# Antibody variants against bacterial translation initiation factor IF-1

Target IF-1: MADTEKLKMLGKIVEVLQGGNFRVQLENGITIMSHVSGKMRVNKINILPGDTVDVELSPYDLTRGRITYRHRDN

Starting Fv, numbered sequentially along each chain: VH: QVQLVQSGAEVKKPGASVKVSCKASGYTLTTTFMHWVRQAPGQGLEWMGRIIPGLDATKYAPRLQDRVTMTRDTSTSTVYMELSSLRSEDTAVYYCARTDGFSLDYWGQGTTVTVSS VL: DVVMTQSPLSLPVTLGQPASISCKSSQSLLDEGGMIPLNWFQQRPGQSPRRLIYWASTRASGVPDRFSGSGSGTDFTLKISRVEAEDVGVYYCMQSNQEPYTFGQGTRLEIK

This is the structural model for those sequences.
Amino acid sequence: MADTEKLKMLGKIVEVLQGGNFRVQLENGITIMSHVSGKMRVNKINILPGDTVDVELSPYDLTRGRITYRHRDN
Amino acid sequence: QVQLVQSGAEVKKPGASVKVSCKASGYTLTTTFMHWVRQAPGQGLEWMGRIIPGLDATKYAPRLQDRVTMTRDTSTSTVYMELSSLRSEDTAVYYCARTDGFSLDYWGQGTTVTVSS
Amino acid sequence: DVVMTQSPLSLPVTLGQPASISCKSSQSLLDEGGMIPLNWFQQRPGQSPRRLIYWASTRASGVPDRFSGSGSGTDFTLKISRVEAEDVGVYYCMQSNQEPYTFGQGTRLEIK
Repeated sequence: MADTEKLKMLGKIVEVLQGGNFRVQLENGITIMSHVSGKMRVNKINILPGDTVDVELSPYDLTRGRITYRHRDN
Repeated sequence: QVQLVQSGAEVKKPGASVKVSCKASGYTLTTTFMHWVRQAPGQGLEWMGRIIPGLDATKYAPRLQDRVTMTRDTSTSTVYMELSSLRSEDTAVYYCARTDGFSLDYWGQGTTVTVSS
Repeated sequence: DVVMTQSPLSLPVTLGQPASISCKSSQSLLDEGGMIPLNWFQQRPGQSPRRLIYWASTRASGVPDRFSGSGSGTDFTLKISRVEAEDVGVYYCMQSNQEPYTFGQGTRLEIK
């Protein structure tokens, strides 16, 4: 139920922060704070400013996002 | 520089409504979230709710949700908070405050609303 | 709602001496990203609140390094290493772990 209500958006990494946290500008222009998913942290995915990412948002807490995928756009 | 400028002081009677404006400059309104916090005389701070201007999406404190409405006008970079069915305990300074994703980083100057008979 | 409790509520301090303010939450504060969503604000007389600390210990831009925050779980502390005259005001902790955001009652810091 709640899991199927999550919003998924593209975003670009604006700033790398501490502890696997990032400032992300979403495709609609909103800038939010996001953390990497547990799977991405376990796999040690390297995320840099300018990277395009998938961000998962709860409609009940739009102040924070969860980064679930990093796109390799060459 | 980021600046939030609020509308002027208001005096209202019980049962009336008040609408406070908060004009943002120095950044694009739709990139962040705007919160409203009030402070009764000599008291602490109470979170009232927030709006996401880029989505026109709102969430209100449960104690106020039946009486508060938050709106925005992106063409004037302004958000509004309207509180209806005013009571004397609604007398407070009302602040708008922006979030940078961590916490409330810029605050308006405050708008004093006085509710008296 | 998460209840935030500050102590002391009144804190007279001699100029140049340290000050310490406690904040306790009714629930442990930890977000999904592993950060502690505990914030500190300063409100000088007649002014709007100003952000000092977020993530329990990260100093906001432009805030002097004499301010520091610490703590985890339910117990948090704001310290001022050497109080200056401009530090007079009321200090609030706030949790942003869940809405509604909630504040402590405030601690009034005065120079004695």

All structures and binding changes here are computed predictions, not laboratory measurements.

## CDR-H3 and the light-chain loops

What happens when heavy Gly101→His is paired with light Glu32→Asp? The glycine grazes target Met33, and the glutamate grazes target His35 and Arg66. The variant is predicted to bind far worse and has no reliable modelled complex, so neither swap can be singled out. The starting design remains the template, the base for the next variant.

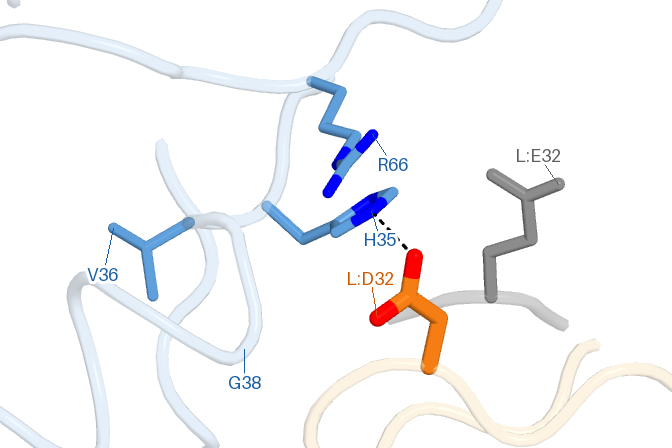
Light Glu32→Asp near target His35, Val36, Gly38 and Arg66, with the old side chain gray, the new one orange and target residues blue. In every panel, a dashed line is a polar contact in that particular model; the text follows the consensus of the predictions, so the two can differ.

How about heavy Phe102→Ile with light Glu99→Ala? The ring rests against target Leu17, Arg23 and Met33, while the glutamate just reaches target Thr63. The pair is predicted to be harmless but no help, and is not kept. Ile102 retains only Met33, and target Asn21 trades contact with light Trp55 for a backbone hydrogen bond from light Gly33. The ring seems dispensable.

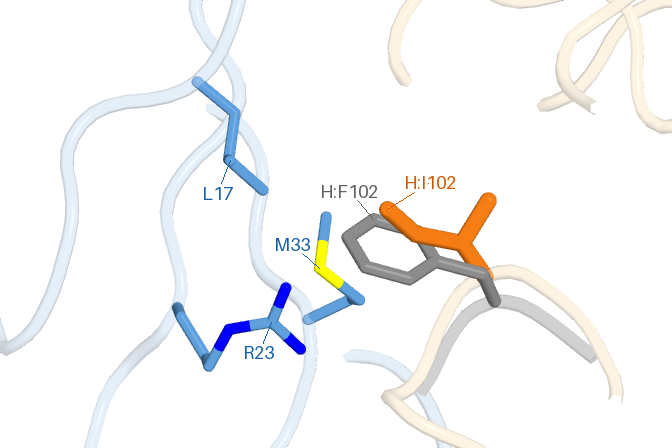
Heavy Phe102→Ile with target Leu17, Arg23 and Met33.

What does light Gly33→Thr do, where the glycine skims target Gly19, Asn21 and His35? It gives a poorer predicted binder whose placement is uncertain, and the template stands. Threonine branches right beside the backbone, which may restrict a loop shape that glycine allows.

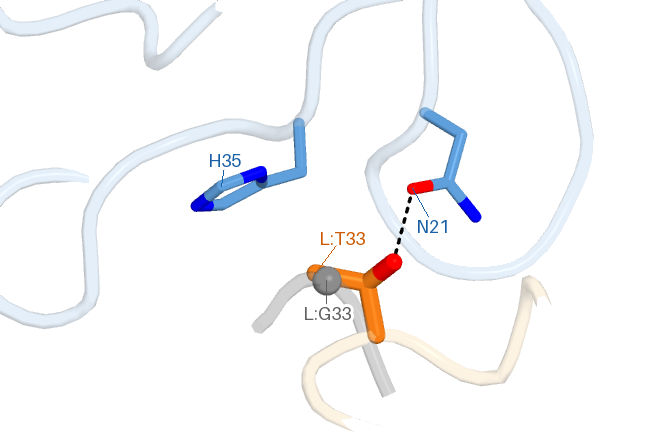
Light Gly33→Thr beside target Asn21 and His35.

What if heavy Gly101→Leu and heavy Phe102→Met come together, replacing the glycine near target Met33 and the ring against target Leu17, Arg23 and Met33? This variant is predicted to bind far better and becomes the template.

Leu101 now lies against target Arg23, and Met102 against target Met33 and Arg64. Heavy Asp100 exchanges its backbone hydrogen bond to Arg23 for a salt bridge. Light Gly33 bonds to target Asn21 and light Met35 reaches Met33, while light Trp55 leaves Asn21 and light Ser96 loses its bond to Arg64. Two pliable, nonpolar side chains may fit this surface better than one ring, though the credit belongs to the pair.

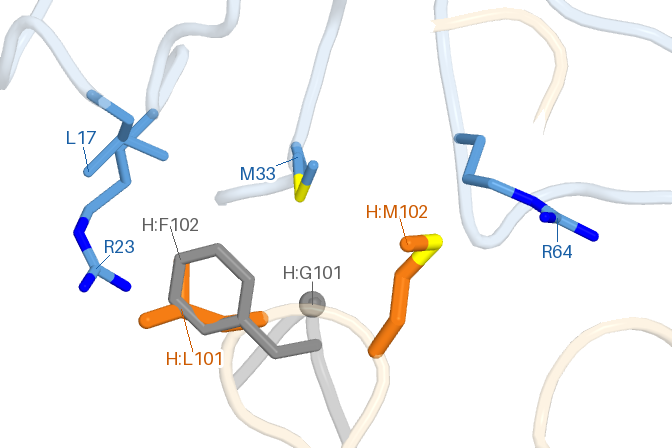
Heavy Gly101→Leu and Phe102→Met among target Leu17, Arg23, Met33 and Arg64.

## The heavy chain along the target's strands

How does heavy Thr30→Tyr fare, at a position that only brushes target Gly29 and Ile30? It is predicted to be very harmful and is dropped. No dependable complex emerges, but the large ring might disturb neighbouring heavy Thr31, which in the starting design bonds backbone to backbone with target Thr31.

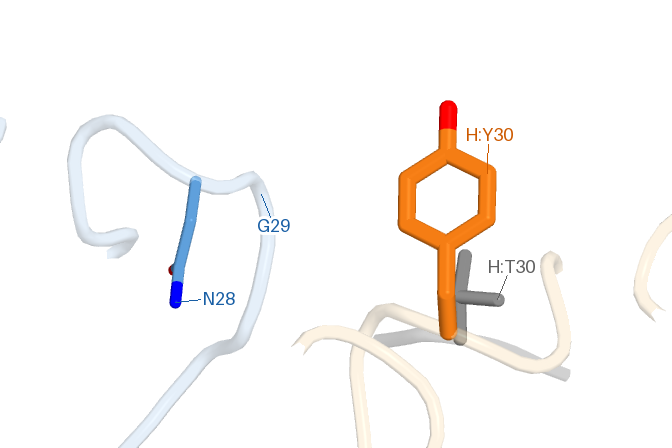
Heavy Thr30→Tyr near target Asn28 and Gly29.

And heavy Asp100→Ile, which replaces the salt-bridge partner of target Arg23? The result is a far poorer predicted binder with no trustworthy placement, so the aspartate stays. Isoleucine offers arginine neither an opposite charge nor a side-chain hydrogen bond, which probably explains the loss.

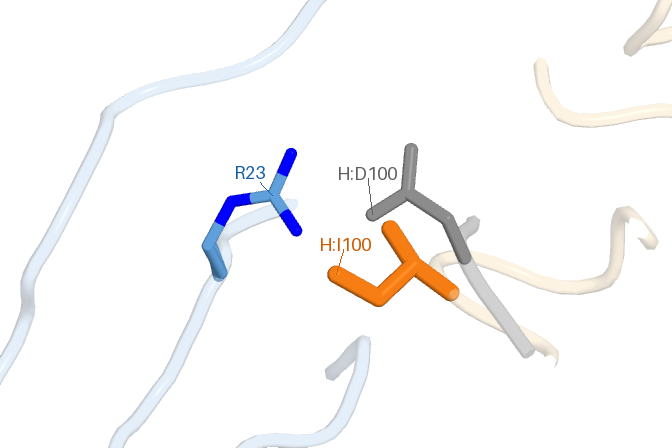
Heavy Asp100→Ile near target Arg23, with the variant laid onto the template's pose.

## The light chain around target Gln18, His35 and Arg64

What comes of light Thr58→Gln, where the threonine has only a glancing contact with target Gln18? Predicted binding is about the same, and the template is unchanged. The longer side chain settles against Gln18, but light Met35 loses target Asn21, perhaps cancelling any gain.

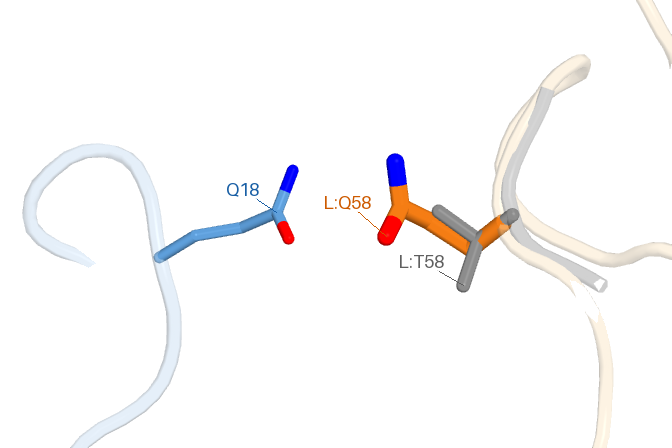
Light Thr58→Gln beside target Gln18.

Light Asn97 makes a backbone hydrogen bond to target Arg64, so what does light Asn97→Asp change? The swap is predicted to be neutral and is not carried forward. Asp97 keeps the bond and adds a salt bridge, but light Asp31 loses its own bridge and packing with Arg64, amid other nearby shifts. The arginine seems simply to change partners.

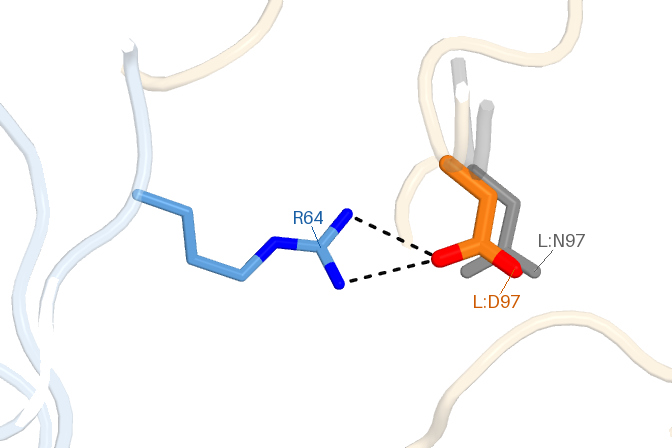
Light Asn97→Asp with target Arg64.

What about reversing a charge with light Glu32→Arg, at the edge of target His35? This variant is predicted to bind far worse and is set aside. Its position on the target is unresolved, though repulsion from nearby target Arg64 and Arg66 is a plausible cause.

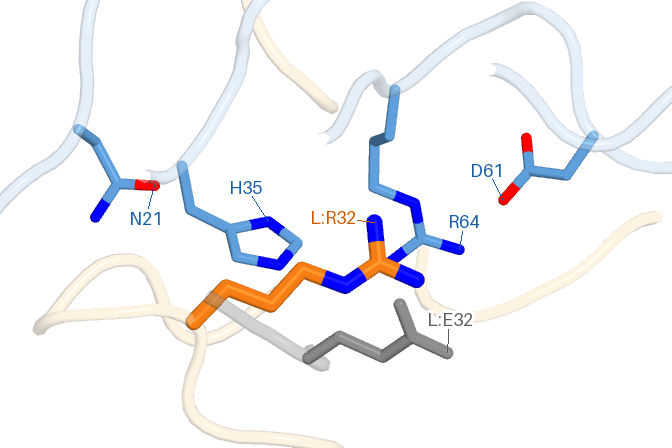
Light Glu32→Arg near target Asn21, His35, Asp61 and Arg64, with the variant laid onto the template's pose.

## CDR-H2, CDR-L3 and CDR-L1

How do heavy Leu55→Tyr and light Glu99→Leu fare together? The leucine leans on target Ile30, while the glutamate has no lasting target contact. The pair is predicted to be very harmful and is discarded. Tyrosine may be too bulky beside Ile30, but without a reliable complex either swap could be responsible.

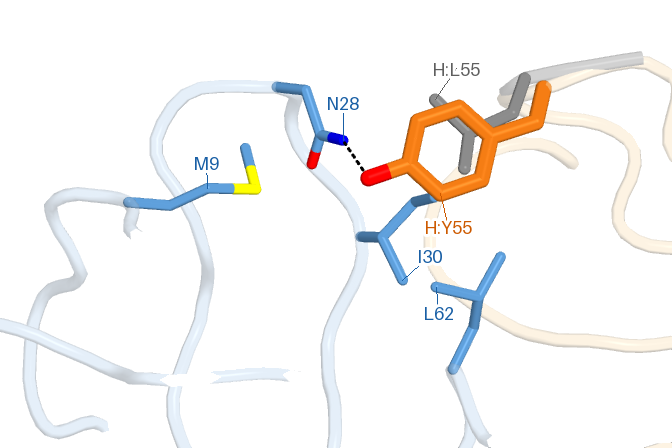
Heavy Leu55→Tyr among target Met9, Asn28, Ile30 and Leu62.

What does light Gly33→Tyr do, now that the glycine's backbone bonds to target Asn21? It is predicted to bind about as well, so the template keeps glycine. The ring lies against target His35 and Arg66 in place of that bond, while packing is lost between light Asp31 and target Arg64 and between light Trp55 and target Gln18. Gains and losses appear to balance.

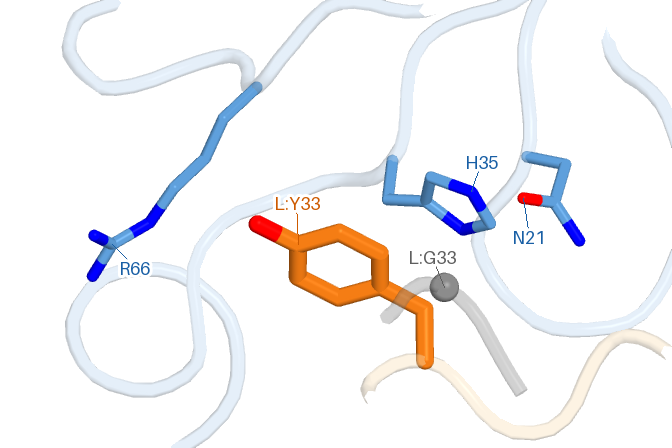
Light Gly33→Tyr with target Asn21, His35 and Arg66.

## CDR-H3 and its light-chain neighbours

Heavy Thr99 makes no consistent contact with the target, so what follows from heavy Thr99→Leu? The variant is a better predicted binder and becomes the template. Leu99 reaches target Thr63, although heavy Ile52 lets go of target Leu62. The longer nonpolar side chain probably fills space that threonine leaves open.

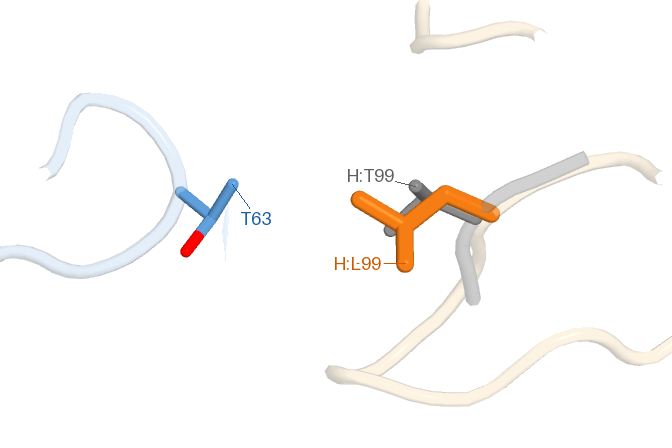
Heavy Thr99→Leu beside target Thr63.

How does light Gly33→Val compare, again replacing the glycine bonded to target Asn21? It is predicted to bind far worse and is not kept. Valine touches target His35, but the Asn21 bond is gone, as is the salt bridge from light Asp31 to target Arg64. Valine and threonine both branch at the first side-chain carbon, and tyrosine does not. Branching may therefore matter more than size here, although each was tried on a different template.

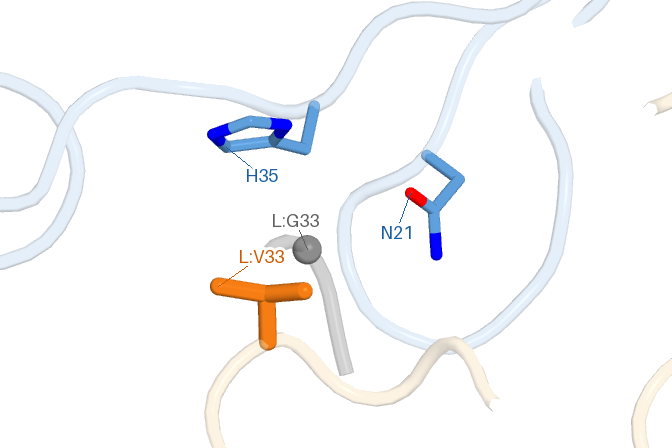
Light Gly33→Val near target Asn21 and His35.

What if heavy Leu101→Glu joins light Trp55→Gln? The leucine covers target Leu17 and Arg23, and the tryptophan covers target Leu17, Gln18 and Met33. This is a far poorer predicted binder with no settled placement, and the template stands. Glutamate could in principle pair with Arg23, but the two polar swaps together likely strip the nonpolar cover from Leu17 and Met33.

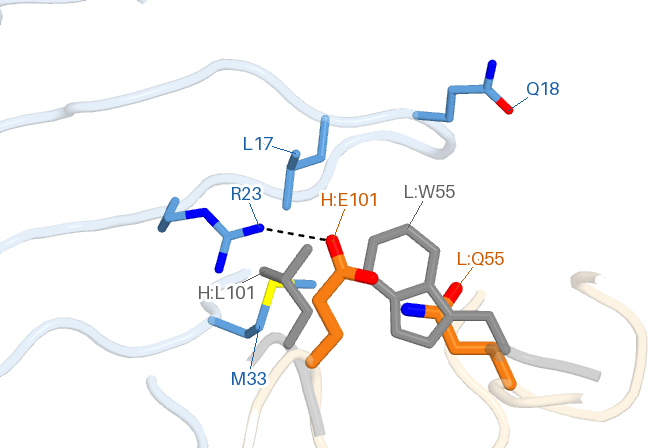
Heavy Leu101→Glu and light Trp55→Gln among target Leu17, Gln18, Arg23 and Met33.

What happens with heavy Asp100→Tyr, at the salt bridge to target Arg23? The swap is predicted to be very harmful, so aspartate is retained. Yet tyrosine hydrogen-bonds to Arg23 and rests against it and target Thr31, while heavy Phe33 and Ile52 regain target Ile30 and Leu62, respectively. Together with the isoleucine result, this suggests that the negative charge matters more than added contact.

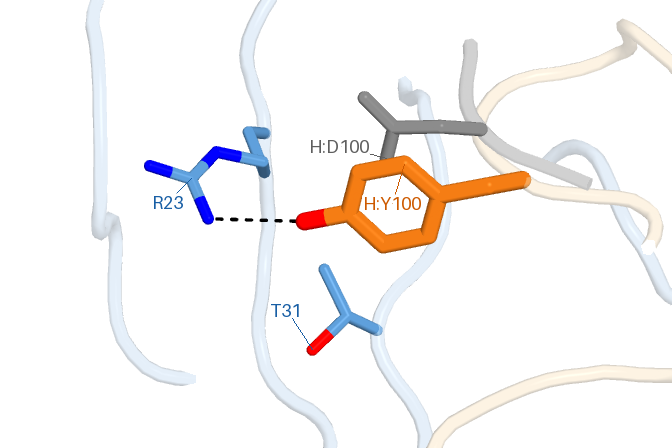
Heavy Asp100→Tyr with target Arg23 and Thr31.

And light Pro37→Phe, where the proline has no regular contact with the target? It is predicted to be helpful and joins the template. The ring meets target Met33 and Arg64, and heavy Met102 gives up Met33. Heavy Phe33 also picks up target Ile30 and Ile32, and heavy Ile52 returns to target Leu62. The ring probably fills a gap beside the methionine and the arginine's long side chain, which may help seat the heavy chain too.

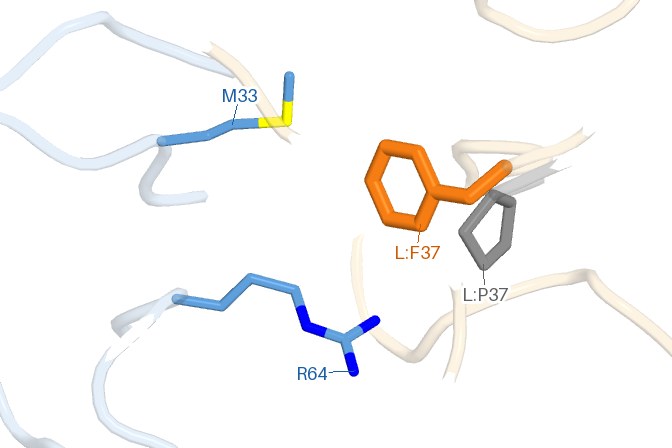
Light Pro37→Phe beside target Met33 and Arg64.

## The interface as a whole

The best design carries heavy Thr99→Leu, Gly101→Leu and Phe102→Met, plus light Pro37→Phe. It is predicted to bind far better than the start, with a confidently modelled interface.

Its sequence: VH: QVQLVQSGAEVKKPGASVKVSCKASGYTLTTTFMHWVRQAPGQGLEWMGRIIPGLDATKYAPRLQDRVTMTRDTSTSTVYMELSSLRSEDTAVYYCARLDLMSLDYWGQGTTVTVSS VL: DVVMTQSPLSLPVTLGQPASISCKSSQSLLDEGGMIFLNWFQQRPGQSPRRLIYWASTRASGVPDRFSGSGSGTDFTLKISRVEAEDVGVYYCMQSNQEPYTFGQGTRLEIK

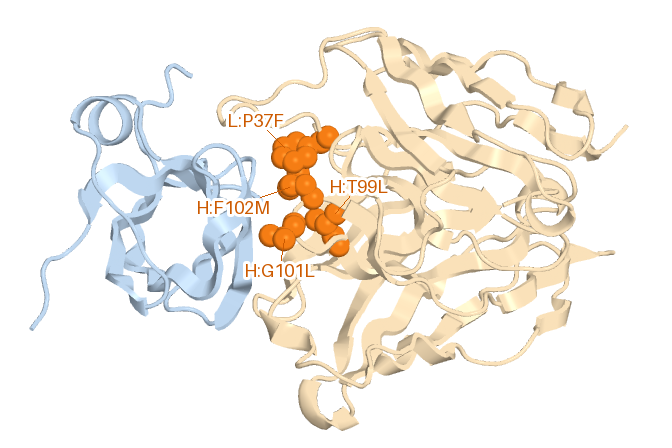
The whole final complex, with the target pale blue, the binder pale orange and side chains that differ from the start as orange spheres.

The predictions favor nonpolar cover over target Leu17, Met33 and Thr63, supplied by heavy Leu99, Leu101 and Met102 and light Met35, Phe37 and Trp55. Alongside, heavy Phe33, Ile52 and Leu55 cover the patch formed by target Ile30, Ile32 and Leu62, and heavy Thr31 pairs its backbone with target Thr31.

They also favor an acidic partner for two target arginines: heavy Asp100 for Arg23, and light Asp31 for Arg64, supported by hydrogen bonding from light Asn97. A second acid at Arg64 brings no predicted gain. Light position 33 suits glycine and tolerates tyrosine.

The predictions argue against losing the charge at heavy 100, and against valine or threonine at light 33, arginine at light 32, tyrosine at heavy 30, and making heavy 101 and light 55 polar together. Added contact seems most useful when it fills open space and leaves the salt bridges intact.